The target was the fructose PTS transporter subunit IIA from Lachnospiraceae, possibly a single domain of it.

Target sequence: MLPMINRNCMIRENEPLNKAEIIEKMVNVFHTEGYLNDRDLFHKDILAREEVFSTYIGYGIGLPHGKSDAVKDAGIAVAKLKHPVTWNEASGESVDLILMIAVKAGEGNDLHLQVISKLSRLLMHEDFRDQLKNGDLDELHAVLTEKLS

Starting nanobody, numbered sequentially along the chain: QVQLVESGGGLVQAGGSLRLSCAASRRSSDFFSMAWFRQAPGKEREFVAKIRIDGGSTTYGDSVKGRFTISRDNAEYLVYLQMDSLKPEDTAVYYCAAIGLRLDYNHPELYHYWGQGTQVTVSS

In silico complex, binder last:
Amino acid sequence: MLPMINRNCMIRENEPLNKAEIIEKMVNVFHTEGYLNDRDLFHKDILAREEVFSTYIGYGIGLPHGKSDAVKDAGIAVAKLKHPVTWNEASGESVDLILMIAVKAGEGNDLHLQVISKLSRLLMHEDFRDQLKNGDLDELHAVLTEKLS
Amino acid sequence: QVQLVESGGGLVQAGGSLRLSCAASRRSSDFFSMAWFRQAPGKEREFVAKIRIDGGSTTYGDSVKGRFTISRDNAEYLVYLQMDSLKPEDTAVYYCAAIGLRLDYNHPELYHYWGQGTQVTVSS
């Protein structure tokens, strides 16, 4: 079983991209690292969730998420962006940090809600957000492993 | 450290009205949504209504649409729930809740601040 927090699912993106492009890149990272048994289904499920309401949560942070039958192991992928990406089209709000959450669809939705709830509680704190935004990927991995384990 | 305090609960006859208030014990300019939930004996906590701070958009649970109105006083960190045409089925403990992120969910697990609750009892 793969770990929830995997350093190989953390990327720094230096090229200007749009929302669709960075989402696809992060889905591909999950797939390459073995978190998905159906890459295209997960991609579709993430996009469908984004269409309901943008996952811009404030503070330049996007939280794309979805429970999906395509998920083999639960995981969090992270992208730190040199060039902010518009995440809420209606408001024009942009993100420079993305935390994508993959959780297996199932009878109990507790893991999906638990992961989102725990991460959102941490993200309300400025010091935690600063650690994620200002640190390199190794520091980001260490902080997330400590706080979410 | 932020505390939410409900008030205004009580006993009322069916068809009557009641107004609940929720006050933050400290300022929190970062609240994105404030909401009311309720829990009847033996039931799970149910979403009642929410109001977004950044535009006043409101959302209601199906069982209370048209009867309940959520509102806020922008200057005072106060949220109200006006409950009209009350039914015995509205009997519950009513909880105020808030979230400081732009997460647009009605599920109680995603609300970070909670009050202690206020009892509303609607008699036949």

All structures and changes in binding were predicted by computation, and none was checked by measurement.

The first variant, G100A in CDR3, left predicted affinity about the same. Gly100 only grazed the target's Met124, and alanine made no lasting contact. The added methyl group seemed to find nothing useful to do, and the starting design remained the parent sequence.

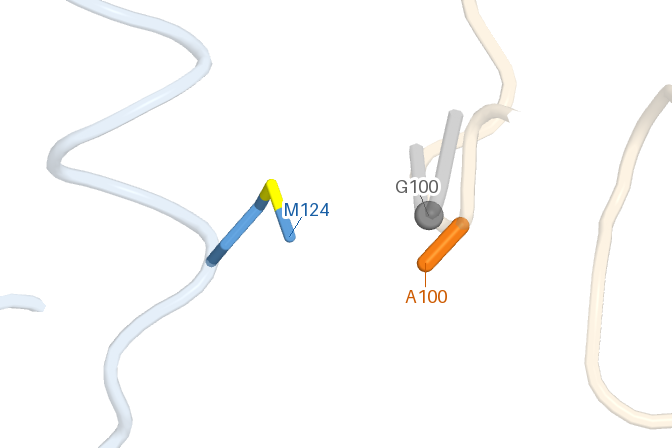
G100A beside target Met124, with the old side chain in gray, the new one in orange and the target in blue. Only one of the repeated predictions is pictured each time, with dashes for its possible hydrogen bonds; only those that persist from model to model count as bonds in the text.

L101Q, at the next CDR3 position, was predicted to impair binding severely. Leu101 had rested against the target's Ile57, Tyr59, Ser120 and Met124, a largely nonpolar patch where a loop meets a helix. With glutamine, the nanobody could not be placed reliably. A polar amide is probably costly to bury on such a surface.

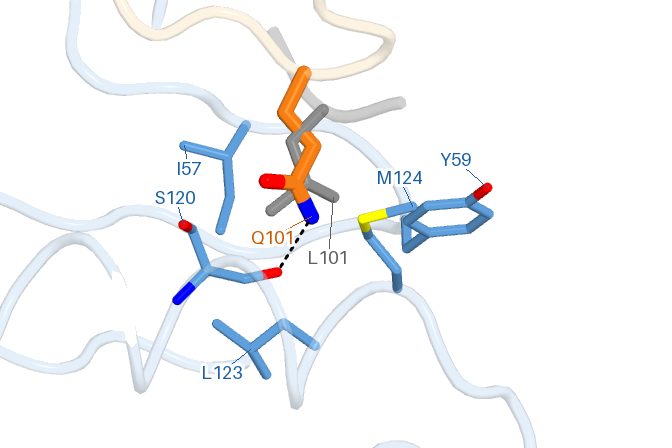
L101Q with target Ile57, Tyr59, Ser120, Leu123 and Met124.

The CDR3 pair G100S/Y113W made no appreciable difference to predicted binding. Serine brushed the target's Met124 as glycine had, and tryptophan lay against that methionine as tyrosine had. The larger ring reached no new partner, and neither mutation was kept.

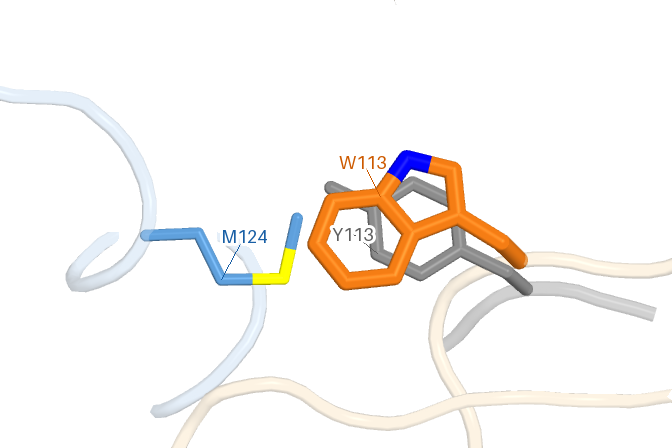
Y113W beside target Met124.

With L101T, the nanobody was less likely to bind, by the model. Leucine's packing between the target's loop and helix gave way to an uncertain binding orientation. Threonine is shorter, branches close to the backbone and carries a hydroxyl, so it probably could not fill the nonpolar patch. Leu101 was retained.

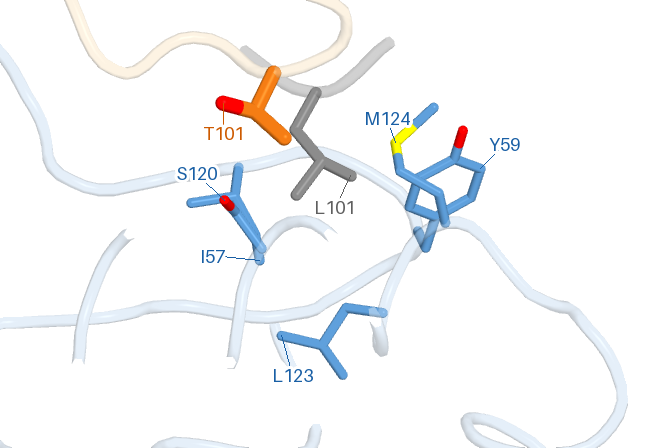
L101T with target Ile57, Tyr59, Ser120, Leu123 and Met124.

R102I, also in CDR3, was predicted to bind about as well as the parent sequence. Arg102 had packed against the target's Tyr56 and Ile57, formed a backbone-to-backbone hydrogen bond with Ile57 and made a salt bridge to Glu93. Isoleucine preserved all but the salt bridge, suggesting that the charge was dispensable here.

Elsewhere, binder Asp54 came near the like-charged target Glu93, and binder Ile99 met target Met124 while binder Tyr113 left it. The nanobody's His112 also lost its hold on target Ser120 and Arg121. The rearrangement brought no net benefit, and arginine stayed.

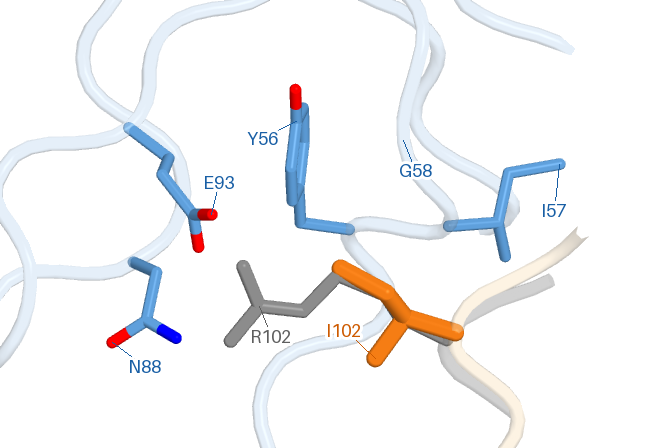
R102I with target Tyr56, Ile57, Gly58, Asn88 and Glu93.

Predicted affinity increased with E109L in CDR3. Glutamate and leucine both made a backbone hydrogen bond to the target's Ser117, so the contacts did not explain the gain. One possibility is that an uncharged side chain was easier to accommodate beside this helix than a carboxylate, which needs water or a polar partner. E109L entered the parent sequence.

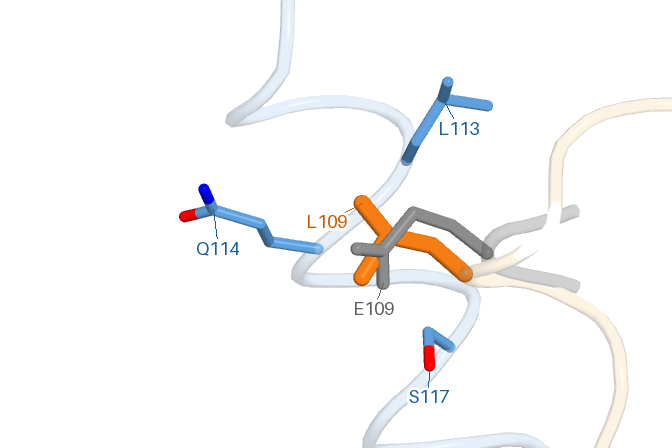
E109L with target Leu113, Gln114 and Ser117.

G100A, now made alongside Leu109, left the modelled interface no better or worse. Glycine's faint contact with target Met124 again gave way to an alanine without a steady partner, and the mutation was set aside.

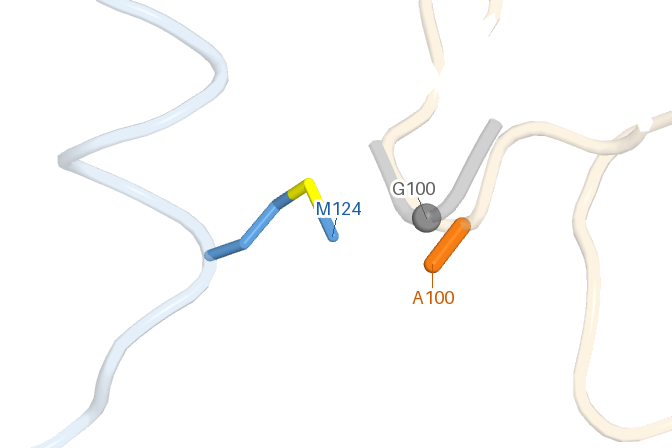
G100A near target Met124.

The modelled interface deteriorated sharply with R102E/Y105P in CDR3. In the parent sequence, Arg102 lay along target Tyr56 and Ile57 with its backbone bond to Ile57, while Tyr105 hydrogen-bonded to target His65 and leaned on target Leu113. The variant had no dependable bound arrangement. Glutamate may have been repelled by the target's Glu93, and proline removed an aromatic side chain while constraining the loop, but this variant could not separate those effects.

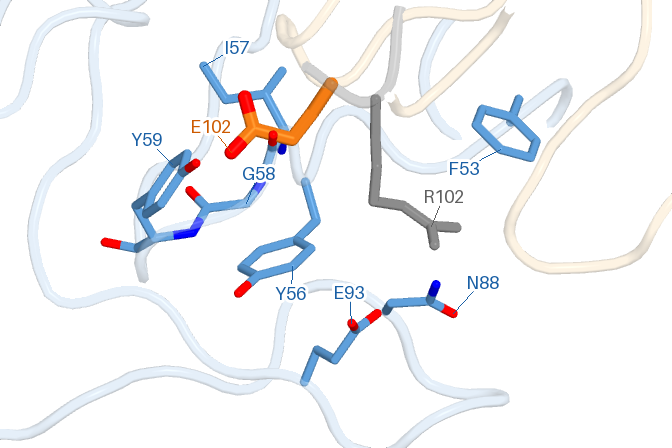
R102E, laid onto the earlier design's pose, with target Phe53, Tyr56, Ile57, Gly58, Tyr59, Asn88 and Glu93.

H107E in CDR3 was predicted neither to boost nor to diminish binding. Glutamate sat against the target's Leu113 as histidine had, so that contact did not appear to need a ring. Binder Leu109 gained packing against target Leu113, Gln114 and Ser117 without any overall advantage, and His107 was kept.

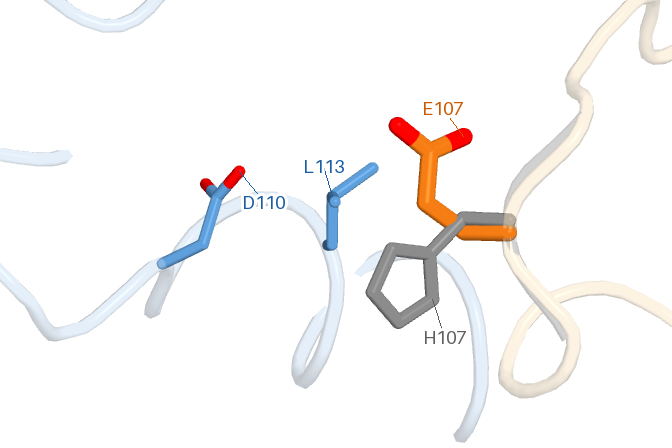
H107E with target Asp110 and Leu113.

D104K, a charge reversal in mid-CDR3, caused a large decrease in predicted affinity. Asp104 had only skimmed the target's Phe53, yet with lysine the model found no convincing placement for the nanobody. So light a contact did not account for the loss. Repulsion from the nearby target Arg49 was a plausible cause, as was a change in loop shape.

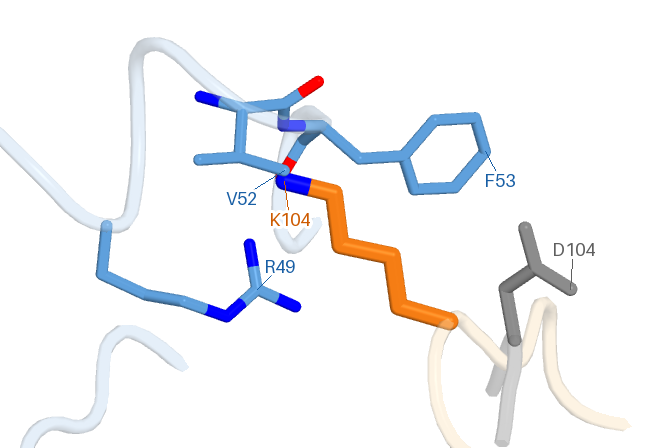
D104K, laid onto the earlier design's pose, with target Arg49, Val52 and Phe53.

Y105P alone was predicted to diminish binding. Tyrosine's hydrogen bond to target His65 and its packing against target Leu113 disappeared, and proline, with neither a hydroxyl nor comparable reach, made no steady contact. Binder Arg52 in CDR2 picked up target Phe53, but this did not compensate. The loss was smaller than with R102E/Y105P, suggesting that Glu102 had added harm in that pair.

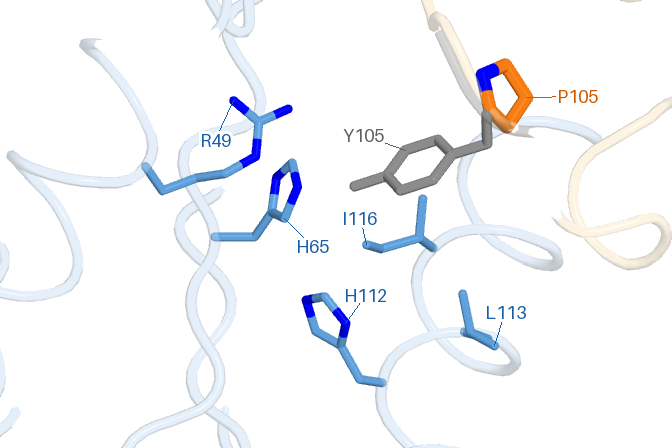
Y105P with the target's Arg49, His65, His112, Leu113 and Ile116.

S33A in CDR1 made the nanobody more likely to bind, by the model. Neither serine nor alanine held a contact with the target, but the binder's Phe32 and Arg52 both gained packing against target Phe53. The effect was probably indirect, with removal of the hydroxyl letting neighbouring side chains settle against that aromatic ring. S33A joined E109L in the parent sequence.

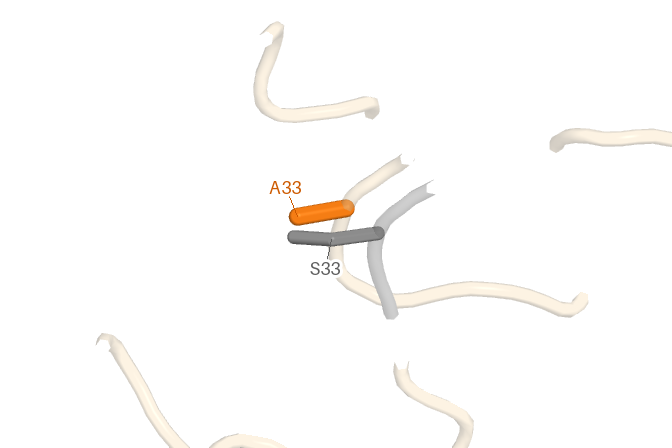
S33A, with no target residue close enough to be drawn.

On this new parent sequence, D104K was predicted to impair binding heavily. Asp104 now packed against target Phe53, and lysine once more left the complex without a well-defined arrangement. The same result in both backgrounds suggested that a long, positive side chain was a poor match for this site.

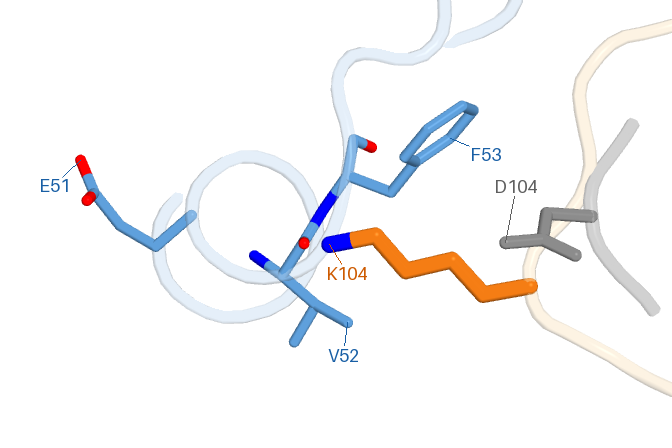
D104K, laid onto the earlier design's pose, with target Glu51, Val52 and Phe53.

The modelled interface improved with I99Q/Y111F, near the two ends of CDR3. Position 99 had no persistent target contact before or after. Position 111 kept its backbone hydrogen bond to target Arg121, which did not require the tyrosine hydroxyl.

The contact changes lay elsewhere: binder Phe32 moved from target Phe53 to Gly58 and Tyr59, and binder Arg102 regained its salt bridge with target Glu93. The pair may have adjusted how the loops sat, though neither mutation could be credited alone. Both were carried forward.

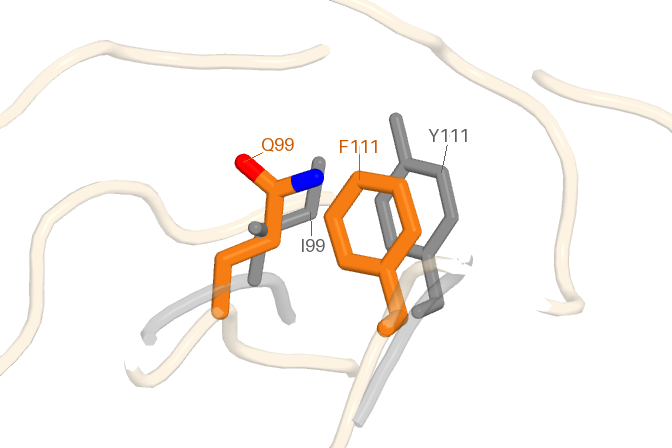
I99Q/Y111F, with no target residue close enough to be drawn.

Predicted affinity decreased steeply with L101Y. Leu101 was by now nestled among the target's Ile57, Tyr59, Ser120, Leu123 and Met124, whereas the tyrosine variant could not be positioned with any certainty. Its rigid, hydroxyl-tipped ring was probably too large. Together with glutamine and threonine, it pointed to a pocket selective for both shape and nonpolar character.

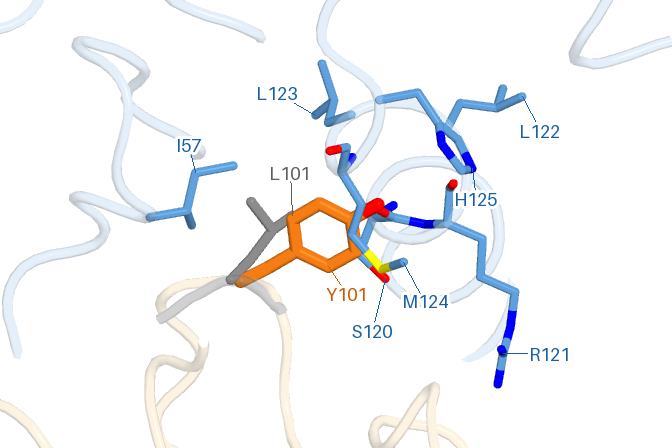
L101Y, laid onto the earlier design's pose, with target Ile57 and Ser120 through His125.

L109E/H112S in CDR3 made binding far less likely, by the model. Leu109 had made backbone hydrogen bonds to target Ser117 and Arg121, while the restored glutamate only brushed those residues and target Leu113 and Gln114. Binder His112 had hydrogen-bonded to target Ser120 and lain against Arg121 and Met124, but the short serine scarcely reached Met124.

The grip along this helix thus loosened at both positions. The earlier E109L result suggested that the reversal contributed, but the share due to H112S was not isolated. Neither mutation was kept.

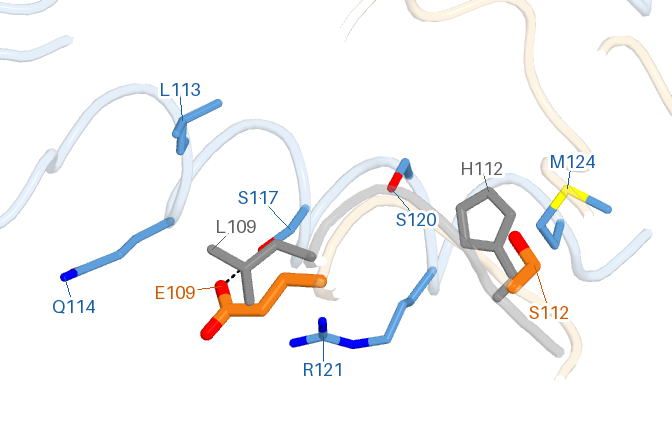
L109E/H112S with target Leu113, Gln114, Ser117, Ser120, Arg121 and Met124.

G100A, made on the parent sequence carrying S33A/I99Q/E109L/Y111F, was predicted to boost binding. Glycine had lightly touched target Tyr59 and Met124, and alanine now packed against Met124, a good partner for a methyl group. The mutation had twice been neutral, so the intervening changes had probably brought this part of CDR3 within reach of the methionine. It was adopted.

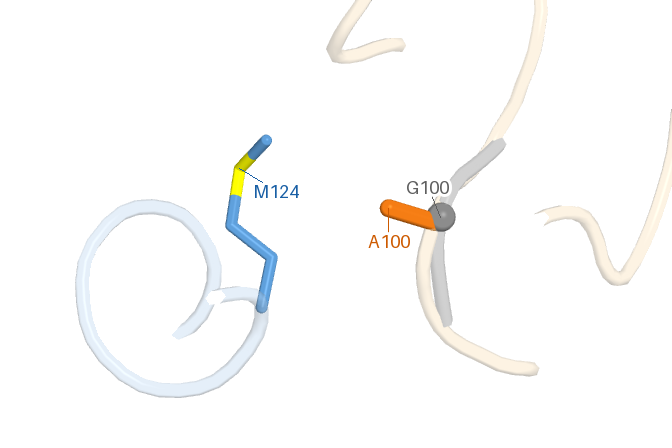
G100A shown with target Met124.

Y113L, at the end of CDR3, decreased predicted affinity. The binder's Tyr113 had lain against target Met124, and leucine kept no regular target contact. The salt bridge between binder Asp104 and target Arg49 was also lost. Since tryptophan had preserved the methionine contact earlier, the reach and flat face of an aromatic ring seemed to matter more than hydrophobicity alone. Tyrosine stayed.

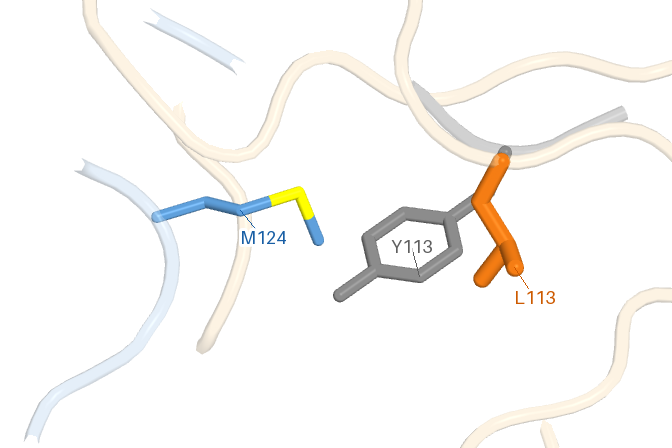
Y113L beside target Met124.

The best design carried S33A/I99Q/G100A/E109L/Y111F. It had a well-defined modelled interface and was predicted to bind far better than the starting nanobody.

Final sequence: QVQLVESGGGLVQAGGSLRLSCAASRRSSDFFAMAWFRQAPGKEREFVAKIRIDGGSTTYGDSVKGRFTISRDNAEYLVYLQMDSLKPEDTAVYYCAAQALRLDYNHPLLFHYWGQGTQVTVSS

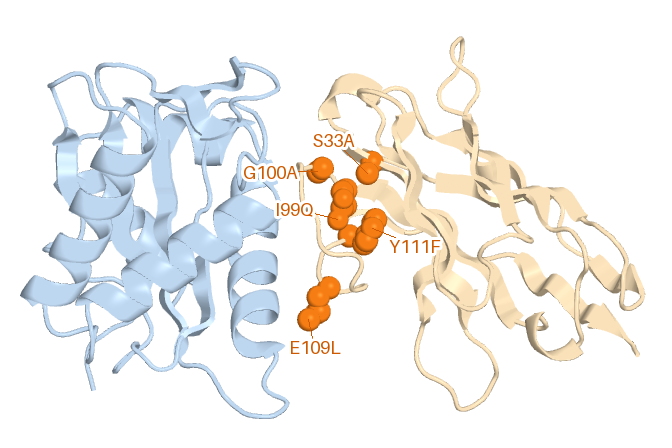
The whole final complex, with the target in pale blue, the binder in pale orange and side chains that differ from the start as orange spheres.

The predictions favored a CDR3 that spanned the target's loop around Phe53 to Tyr59 and its helical surface from Leu113 to Met124. Leucine at binder position 101 filled the nonpolar pocket between them, and no replacement tried matched it. Around it, Ala100, His112 and an aromatic residue at 113 covered target Met124, with the histidine also hydrogen-bonding to target Ser120. Along the helix, binder Leu110 packed against target Leu113, Ile116 and Ser117, although it was never varied. Binder positions 109 and 111 contributed backbone hydrogen bonds, with leucine preferred to glutamate at 109.

On the more polar side, the model favored binder Asp104, paired with target Arg49, and binder Tyr105, hydrogen-bonded to target Arg49 and His65. Position 102 accepted arginine or isoleucine, both of which kept the backbone bond to target Ile57, and position 107 accepted histidine or glutamate. Ala33 and the Gln99/Phe111 pair appeared to help indirectly, leaving binder Phe32 and Arg52 against the target loop, and the benefit of Ala100 emerged only after those changes.

The predictions argued against polar or bulky residues at 101, lysine at 104, proline at 105 (especially with glutamate at 102), glutamate at 109 combined with serine at 112, and leucine in place of the aromatic ring at 113.